# Tuning a nanobody against a DUF1653 protein

The target is a DUF1653 domain-containing protein from Emdodecavirus: MIKSYDEITPGYWYMFTSHRPGYTVVQVMIGAFGEWDGVKMVYTIGADEPHEIEVYVPEQFICEVPSPISL

The starting nanobody is: EVQLLESGGGLVQAGDSLRLSCAASGRTSSISIMGWFRQAPGKEREFVAAIVSDNDNTYYADSVKGRFTISRDNAKNTVYLQMNSLKPEDTAIYYCAADVSSIISLRRFRRNPDYWGQGTQVTVSS

Co-folded model of the target and the binder:
């Protein structure tokens, strides 16, 4: 079980969503602009902006996955 | 613009409980984080608790974990701070705060939230 943010490496992850039962794929990345330079960030599907990873708890991150096939 | 109005402060004795409320008005749909800070006389303002609007995840300063609980009423844009097992060192002016940033960050909220209330005094006597 994931218990710290350090275990959540940049890439794609299954993440459990607390609003709606189930999992979604998110992209974990390191920010590269302004105050976000070097900060671990999370993009959810359909989002215009990433959020800092602390918005989520580590236990929501289930496992790393290959880059998804998307069209 | 967002306006924040705190209520529920007062004088209580050590070991008592108290519940603070913060009502948000104005452009409340843009609020991404709400929370509480406090400032004791002669000290710097410090983070107490926060709740993220999207997922209701909650965050607490170490000094209040297990004693304070933040919660939200979705229908009324109101956030509550339930303070249990109060100690004299909890004496402070408690401020409601809100963030509207499109990038949601607890670090940024703890450092400098976008909006502040006027504060409500909590005094805990021994």
């Amino acid at each position: 079980m994931i218990k710290s943010y350090d275990e959540i490496t940049p890439g794609y992850w299954y993440m459990f969503t607390s609003h709606r039962p189930g999992y979604t794929v998110v992209q974990v990345m390191i920010g590269a602009f302004g105050e976000w330079d070097g900060v671990k960030m999370v993009y959810t599907i359909g989002a215009d902006e990433p959020h800092e990873i602390e918005v989520y708890v580590p236990e929501q991150f289930i496992c790393e996955v290959p880059s998804p096939i998307s069209l | 613009e967002v306006q924040l109005l705190e209520s529920g402060g007062g004088l209580v004795q050590a070991g008592d409980s108290l519940r603070l409320s913060c009502a948000a008005s104005g452009r409340t749909s843009s609020i991404s984080i709400m929370g509480w800070f406090r400032q004791a006389p002669g000290k710097e303002r410090e983070f107490v608790a926060a709740i993220v609007s999207d997922n209701d995840n909650t965050y607490y300063a170490d000094s209040v974990k297990g004693r304070f609980t933040i919660s939200r009423d979705n229908a009324k844009n109101t956030v509550y701070l339930q303070m249990n097992s109060l100690k004299p060192e909890d004496t402070a002016i408690y401020y409601c705060a809100a963030d509207v940033s499109s990038i949601i960050s607890l670090r940024r909220f703890r450092r400098n939230p976008d909006y502040w209330g006027q504060g409500t005094q909590v005094t805990v006597s021994s």

The site on the target combines acidic residues (E35, E49, E52, E54), hydrophobic ones (F33, W36, V55, Y56, V57) and a polar group (T17, S18, H19, Q60). The nanobody approaches with two of its binding loops, CDR2 and CDR3. Numbering is sequential along each chain and follows no antibody scheme.

Each step mutates the incumbent, meaning the best nanobody so far. All structures, and all verdicts on whether binding rises, falls or holds, are computed rather than measured.

## 1. N55D and R111N

Problem: What do N55D in CDR2 and R111N in CDR3 do to the starting design?

Solution: Predicted binding is stronger, and this variant becomes the incumbent. Binder position 55 trades hydrogen bonds with the target's H19 and V55 for one with Q60, whose amide can donate to a carboxylate. R111N gives up a salt bridge to target E35. Elsewhere, binder N57 gains contact with target V57, while binder L106 leaves target V55. The new bond may help, but the two mutations cannot be judged separately.

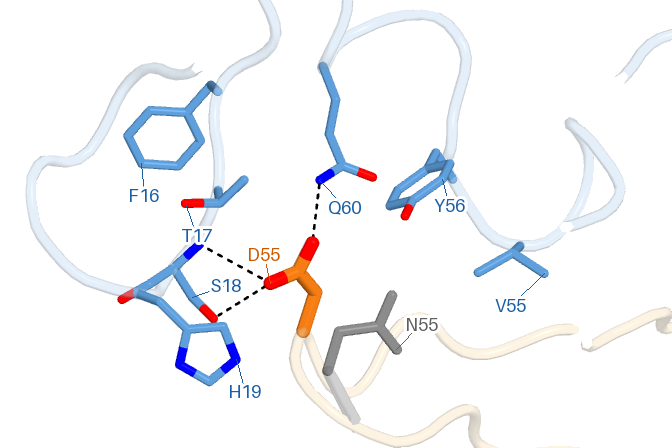
N55D near target H19, V55 and Q60, with the old side chain gray, the new one orange and target residues blue. The close-ups each come from a single predicted structure, whose polar contacts are dashed; a bond that most other predictions lack is treated as absent in the text.

## 2. V52I and I104S

Problem: How does the incumbent respond to V52I in CDR2 and I104S in CDR3?

Solution: Predicted binding is about the same, so the incumbent stays. The longer I52 rests against target V55, which valine only grazed, while the shorter S104 loses its own contact there; these effects may cancel. Binder Y59 also drops its bond to that valine. Position 104 keeps its hydrogen bonds to target H51 and E52, which use the binder's backbone.

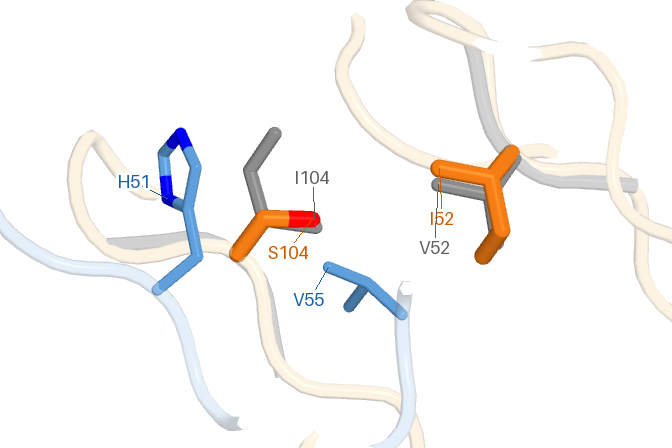
I104S and V52I beside target H51 and V55.

## 3. D54V and N57H

Problem: What follows from two CDR2 mutations, D54V and N57H?

Solution: The variant is expected to be a weaker binder. In the incumbent, D54 bonds through its backbone to target H19, and N57 bonds to the target's Q60 and V55 backbone while touching V57. Histidine may fit that arrangement poorly, but the variant cannot be placed reliably, so its contacts are unknown.

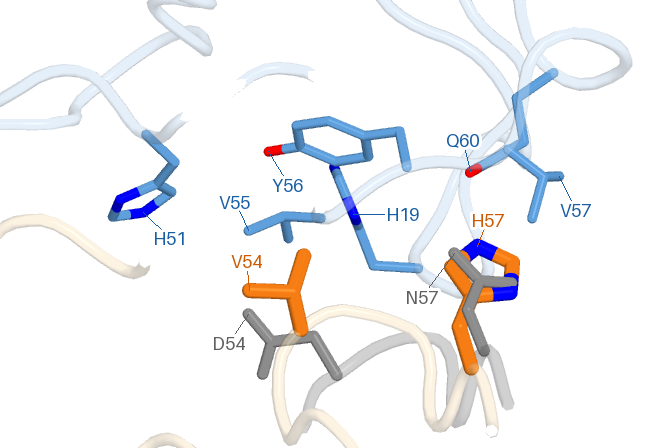
N57H and D54V with target H19, V55, V57 and Q60.

## 4. D55N, N57R and R108S

Problem: What happens when D55N and N57R in CDR2 join R108S in CDR3?

Solution: Predicted binding is much weaker, with no dependable docking arrangement. The mutations replace both binder residues that hydrogen-bond to target Q60, along with an arginine that pairs with target E35 and lies against W36. Disturbing both loops together could explain the size of the loss.

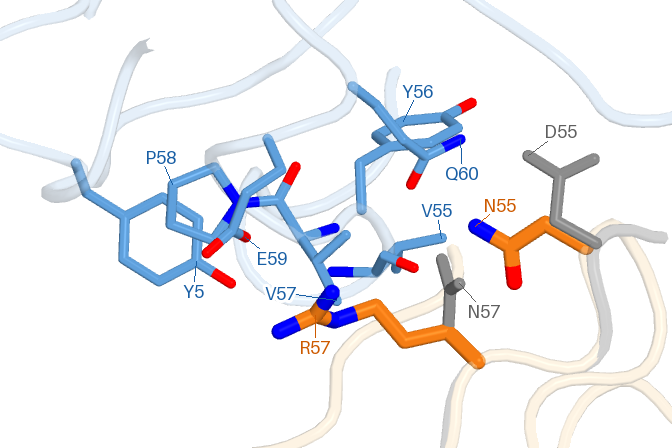
D55N and N57R, overlaid on the incumbent's pose, near target V55, V57 and Q60.

## 5. R107G and R108N

Problem: How does CDR3 take the neighboring mutations R107G and R108N?

Solution: A far weaker binder is expected, and its position on the target is uncertain. Both arginines form salt bridges with target E35, and R108 also covers target W36. Neither replacement offers that charge or reach, and glycine may loosen the loop.

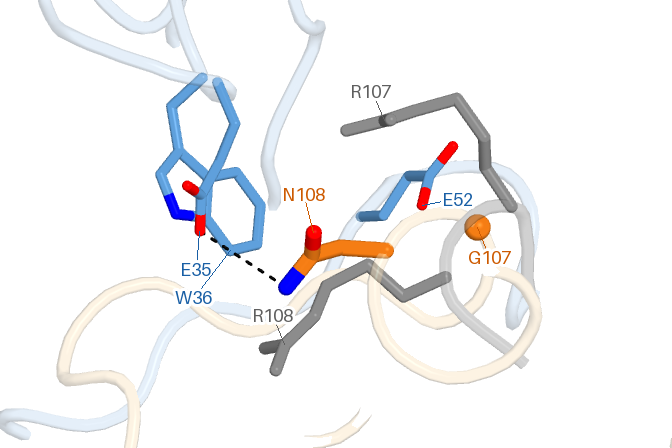
R107G and R108N beside target E35, W36 and E52.

## 6. N57G and I103T

Problem: What is the effect of N57G in CDR2 with I103T in CDR3?

Solution: The pair makes predicted binding much weaker and leaves no trustworthy model of the complex. Glycine removes the amide that links binder position 57 to target V55 and Q60. Threonine puts a smaller, polar group where binder I103 nestles against target W36 and E49. Either loss could matter.

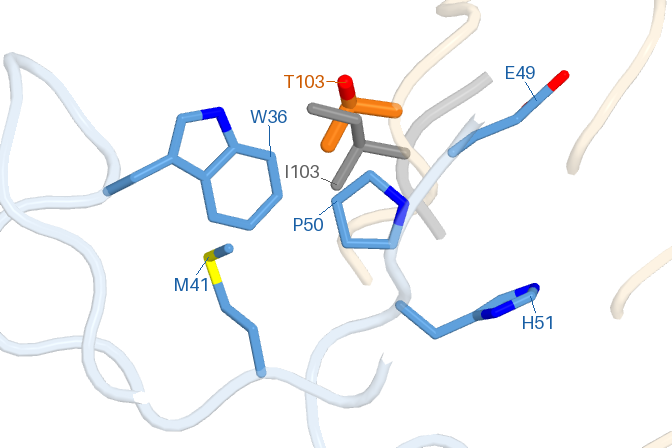
I103T among target W36, M41 and E49.

## 7. S105K and R108M

Problem: Where do S105K and R108M, both in CDR3, take the design?

Solution: It is expected to be a much weaker binder. The incumbent's small S105 tucks against target W36 and hydrogen-bonds to target E52, in a space lysine may overfill. Methionine at 108 could still touch the tryptophan but cannot form the salt bridge to target E35. Without a reliable pose, these remain inferences.

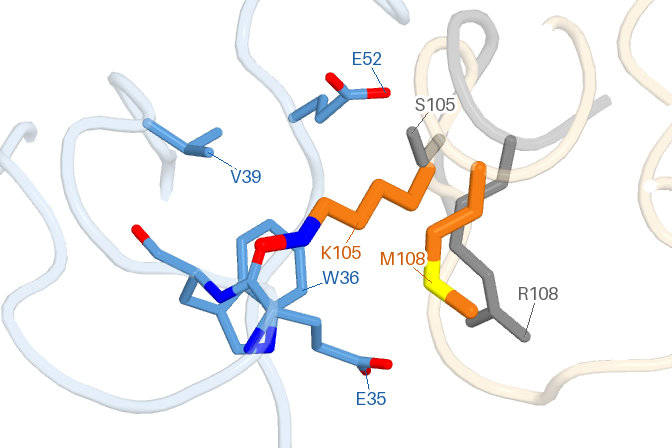
S105K and R108M near target E35, W36 and E52.

## 8. R107I and R110Y

Problem: What comes of the CDR3 mutations R107I and R110Y?

Solution: Predicted binding is far weaker, and the docking is unresolved. Binder R107 pairs with target E35, and binder R110 with target E54. Two neutral replacements remove both salt bridges, a plausible cost on such an acidic surface.

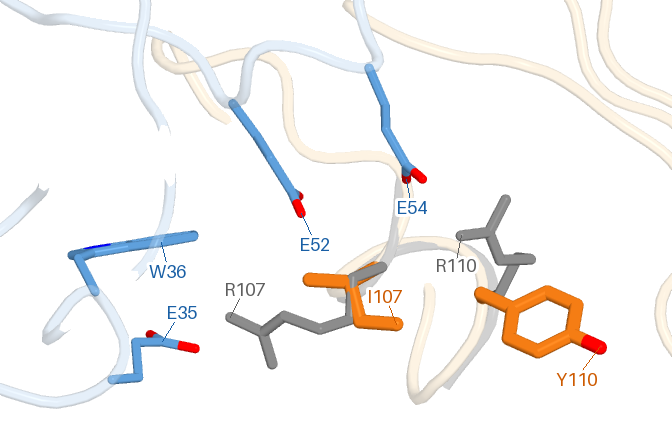
R107I and R110Y, overlaid on the incumbent's pose, with target E35, E52 and E54.

## 9. S102R, I104H and R107S

Problem: How does CDR3 fare with S102R, I104H and R107S together?

Solution: The result is expected to be a stronger binder, and all three mutations carry forward. Where serine only brushed the target, R102 forms a salt bridge with target E49. Binder H104 keeps the backbone bonds and contact with target H51 but leaves target V55, which binder V52 now touches.

Binder S107 exchanges the bridge to target E35 for hydrogen bonds to target E52 and E54, and the binder's L106 backbone also bonds to E52. The relocated charge and added bonds may together outweigh the lost arginine.

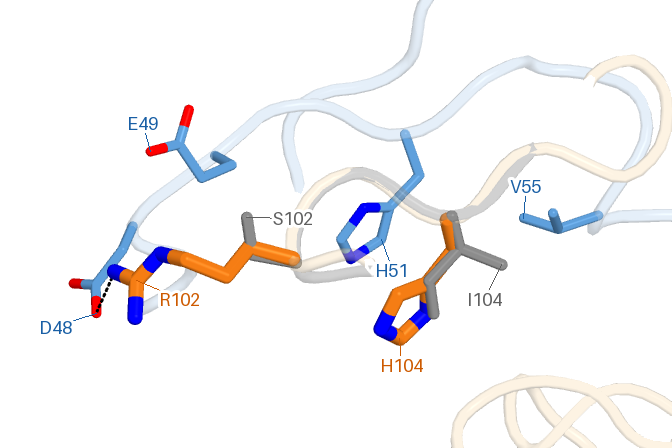
I104H and S102R beside target E49, H51 and V55.

## 10. V52I and L106F

Problem: What do the larger side chains of V52I in CDR2 and L106F in CDR3 bring?

Solution: They bring much weaker predicted binding, with no convincing pose. In the incumbent, V52 touches target V55, while L106 lies against target E54 and bonds through its backbone to target E52. Because V52I is tolerated in step 2, the rigid phenyl ring is the likelier problem, although the surrounding sequence differs.

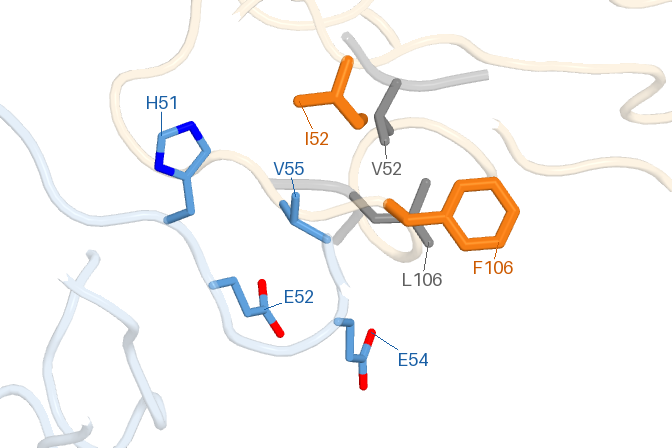
L106F and V52I with target E52, E54 and V55.

## 11. I103L, S107T and R108Q

Problem: How do I103L, S107T and R108Q play out in CDR3?

Solution: This variant is expected to be a far weaker binder, and its contacts cannot be assigned. Binder I103 and R108 both lean on target W36, while binder S107 bonds to target E52 and E54. Altered branching, an extra methyl group or a shorter, neutral side chain could each upset that fit.

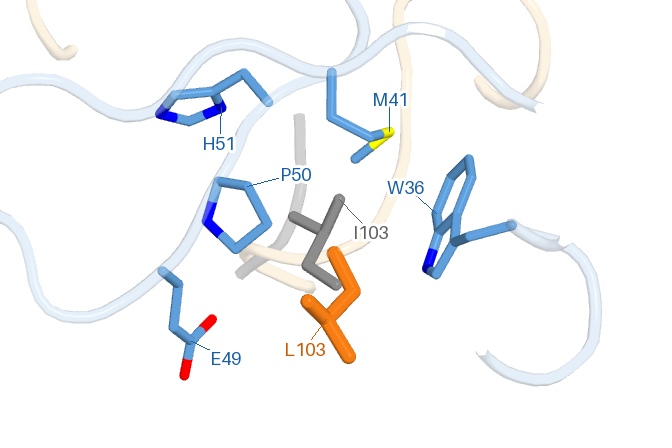
I103L near target W36, M41 and E49.

## 12. D55L and S107N

Problem: What results from D55L in CDR2 and S107N in CDR3?

Solution: Predicted binding is much weaker. The incumbent's D55 touches target T17 and bonds to target S18 and Q60. Leucine contacts target V55 and Y56 and makes a backbone bond to S18, but loses Q60. Binder N107 retains just a side-chain bond to target E52, and its neighbor L106 lets go of target E52 and E54. The added hydrophobic contact apparently cannot repay these losses.

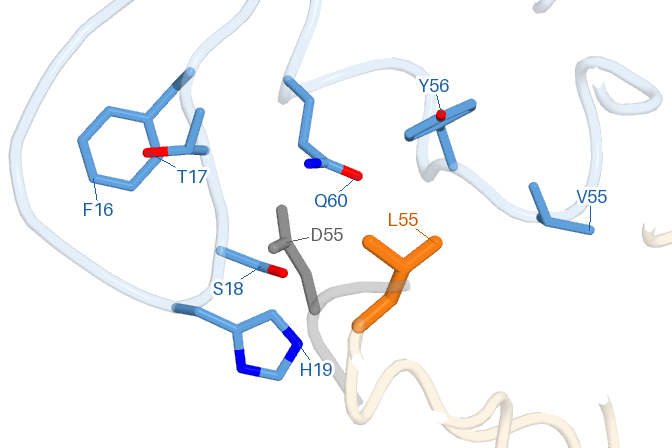
D55L among target S18, V55, Y56 and Q60.

## 13. D55N and N111K

Problem: What changes with D55N in CDR2 and N111K in CDR3?

Solution: A weaker binder is expected. Binder N55 bonds to the backbone of target V55, abandoning target T17, S18 and Q60. Position 111 has no lasting contact before or after, and binder R102 gains packing against target E49. As in step 1, the contacts suggest a preference for aspartate at 55, though both comparisons also change position 111.

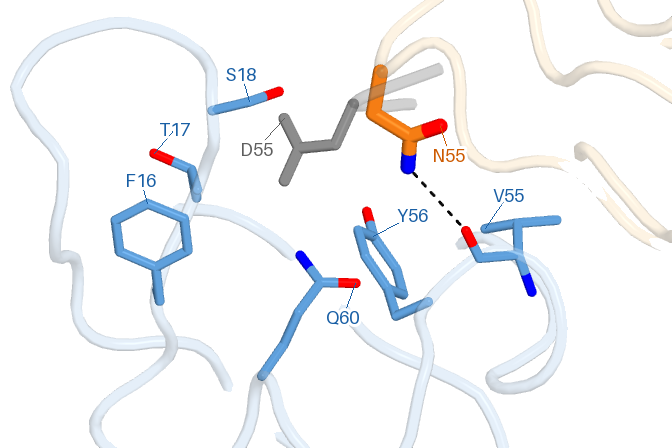
D55N beside target T17, S18, V55 and Q60.

## 14. D55Q, R102L and S105V

Problem: How does D55Q in CDR2 combine with R102L and S105V in CDR3?

Solution: Predicted binding ends up far weaker, and no reliable complex emerges. Glutamine lengthens and neutralizes the side chain facing target Q60, leucine cannot form the salt bridge to target E49, and valine lacks the hydroxyl that bonds to target E52. Any of these may contribute.

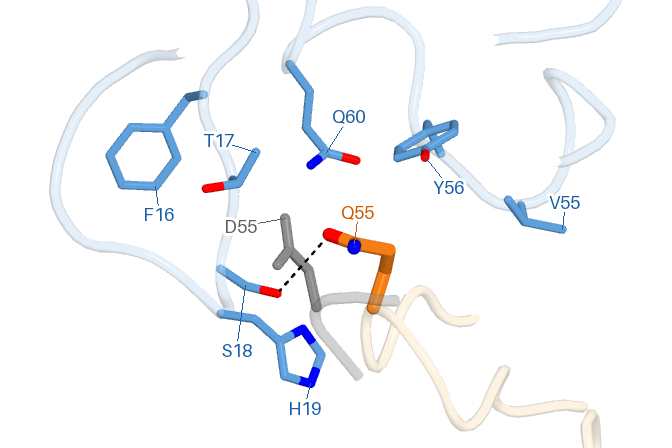
D55Q near target T17, S18 and Q60.

## 15. S53P and Y59F

Problem: What do S53P and Y59F do in CDR2?

Solution: They make predicted binding stronger, giving a new incumbent. Binder Y59 hydrogen-bonds to the backbone of target E54 and V55; phenylalanine instead settles against target V55 and V57, natural partners for a nonpolar ring. Binder D55 also gains a bond to the backbone of target H19. Position 53 makes no consistent contact either way, so any contribution from proline, perhaps by stiffening the loop, would be indirect.

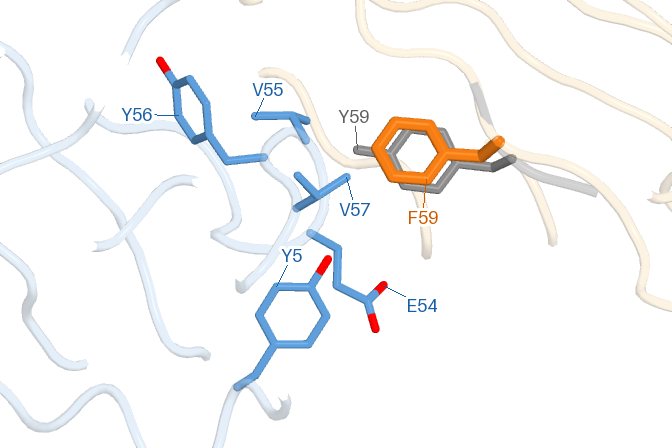
Y59F with target E54, V55 and V57.

## 16. N57R and I103D

Problem: What happens with N57R in CDR2 and I103D in CDR3?

Solution: The variant is expected to be a much weaker binder and has no well-defined placement. Arginine is probably too long to reproduce the bonds from binder N57 to target V55 and Q60. Binder I103 sits against target F33, W36 and E49, so aspartate would put a negative charge beside two aromatic rings and another acid.

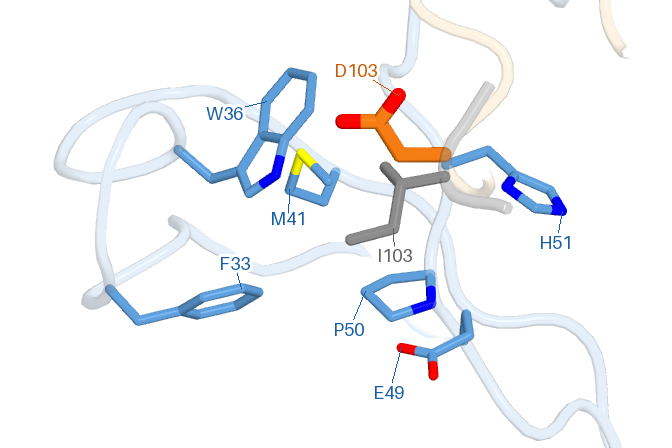
I103D, overlaid on the incumbent's pose, among target F33, W36 and E49.

## What this target wants

The best design comes from step 15 and carries S53P, N55D, Y59F, S102R, I104H, R107S and R111N. Its predicted binding is far stronger than the starting nanobody's, with moderate confidence in the modelled interface.

Its sequence is: EVQLLESGGGLVQAGDSLRLSCAASGRTSSISIMGWFRQAPGKEREFVAAIVPDDDNTFYADSVKGRFTISRDNAKNTVYLQMNSLKPEDTAIYYCAADVSRIHSLSRFRNNPDYWGQGTQVTVSS

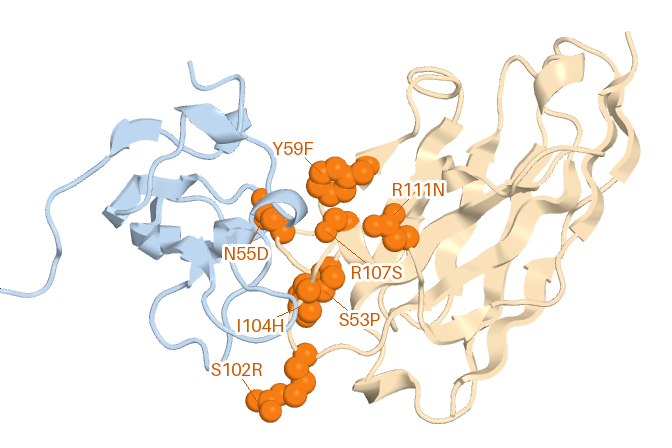
The whole final complex, with the target pale blue, the binder pale orange and side chains that differ from the start as orange spheres.

In CDR2, the predictions favor short polar residues alongside hydrophobic ones. Binder D55 and N57 share target Q60 and bond to nearby target backbone, while binder V52 and F59 cover target V55.

In CDR3, they favor arginines at 102 and 110 opposite target E49 and E54, with binder I103 and R108 against target W36. Serines at 105 and 107 bond to target E52, supported by the loop's backbone. Position 104 seems more permissive, probably because its hydrogen bonds do not rely on its side chain.

Since mutations always come in groups here, individual preferences remain inferences. Still, the predictions argue against replacing binder D55, N57, I103 or R108, enlarging residues 105 and 106, or removing salt bridges without supplying other polar contacts.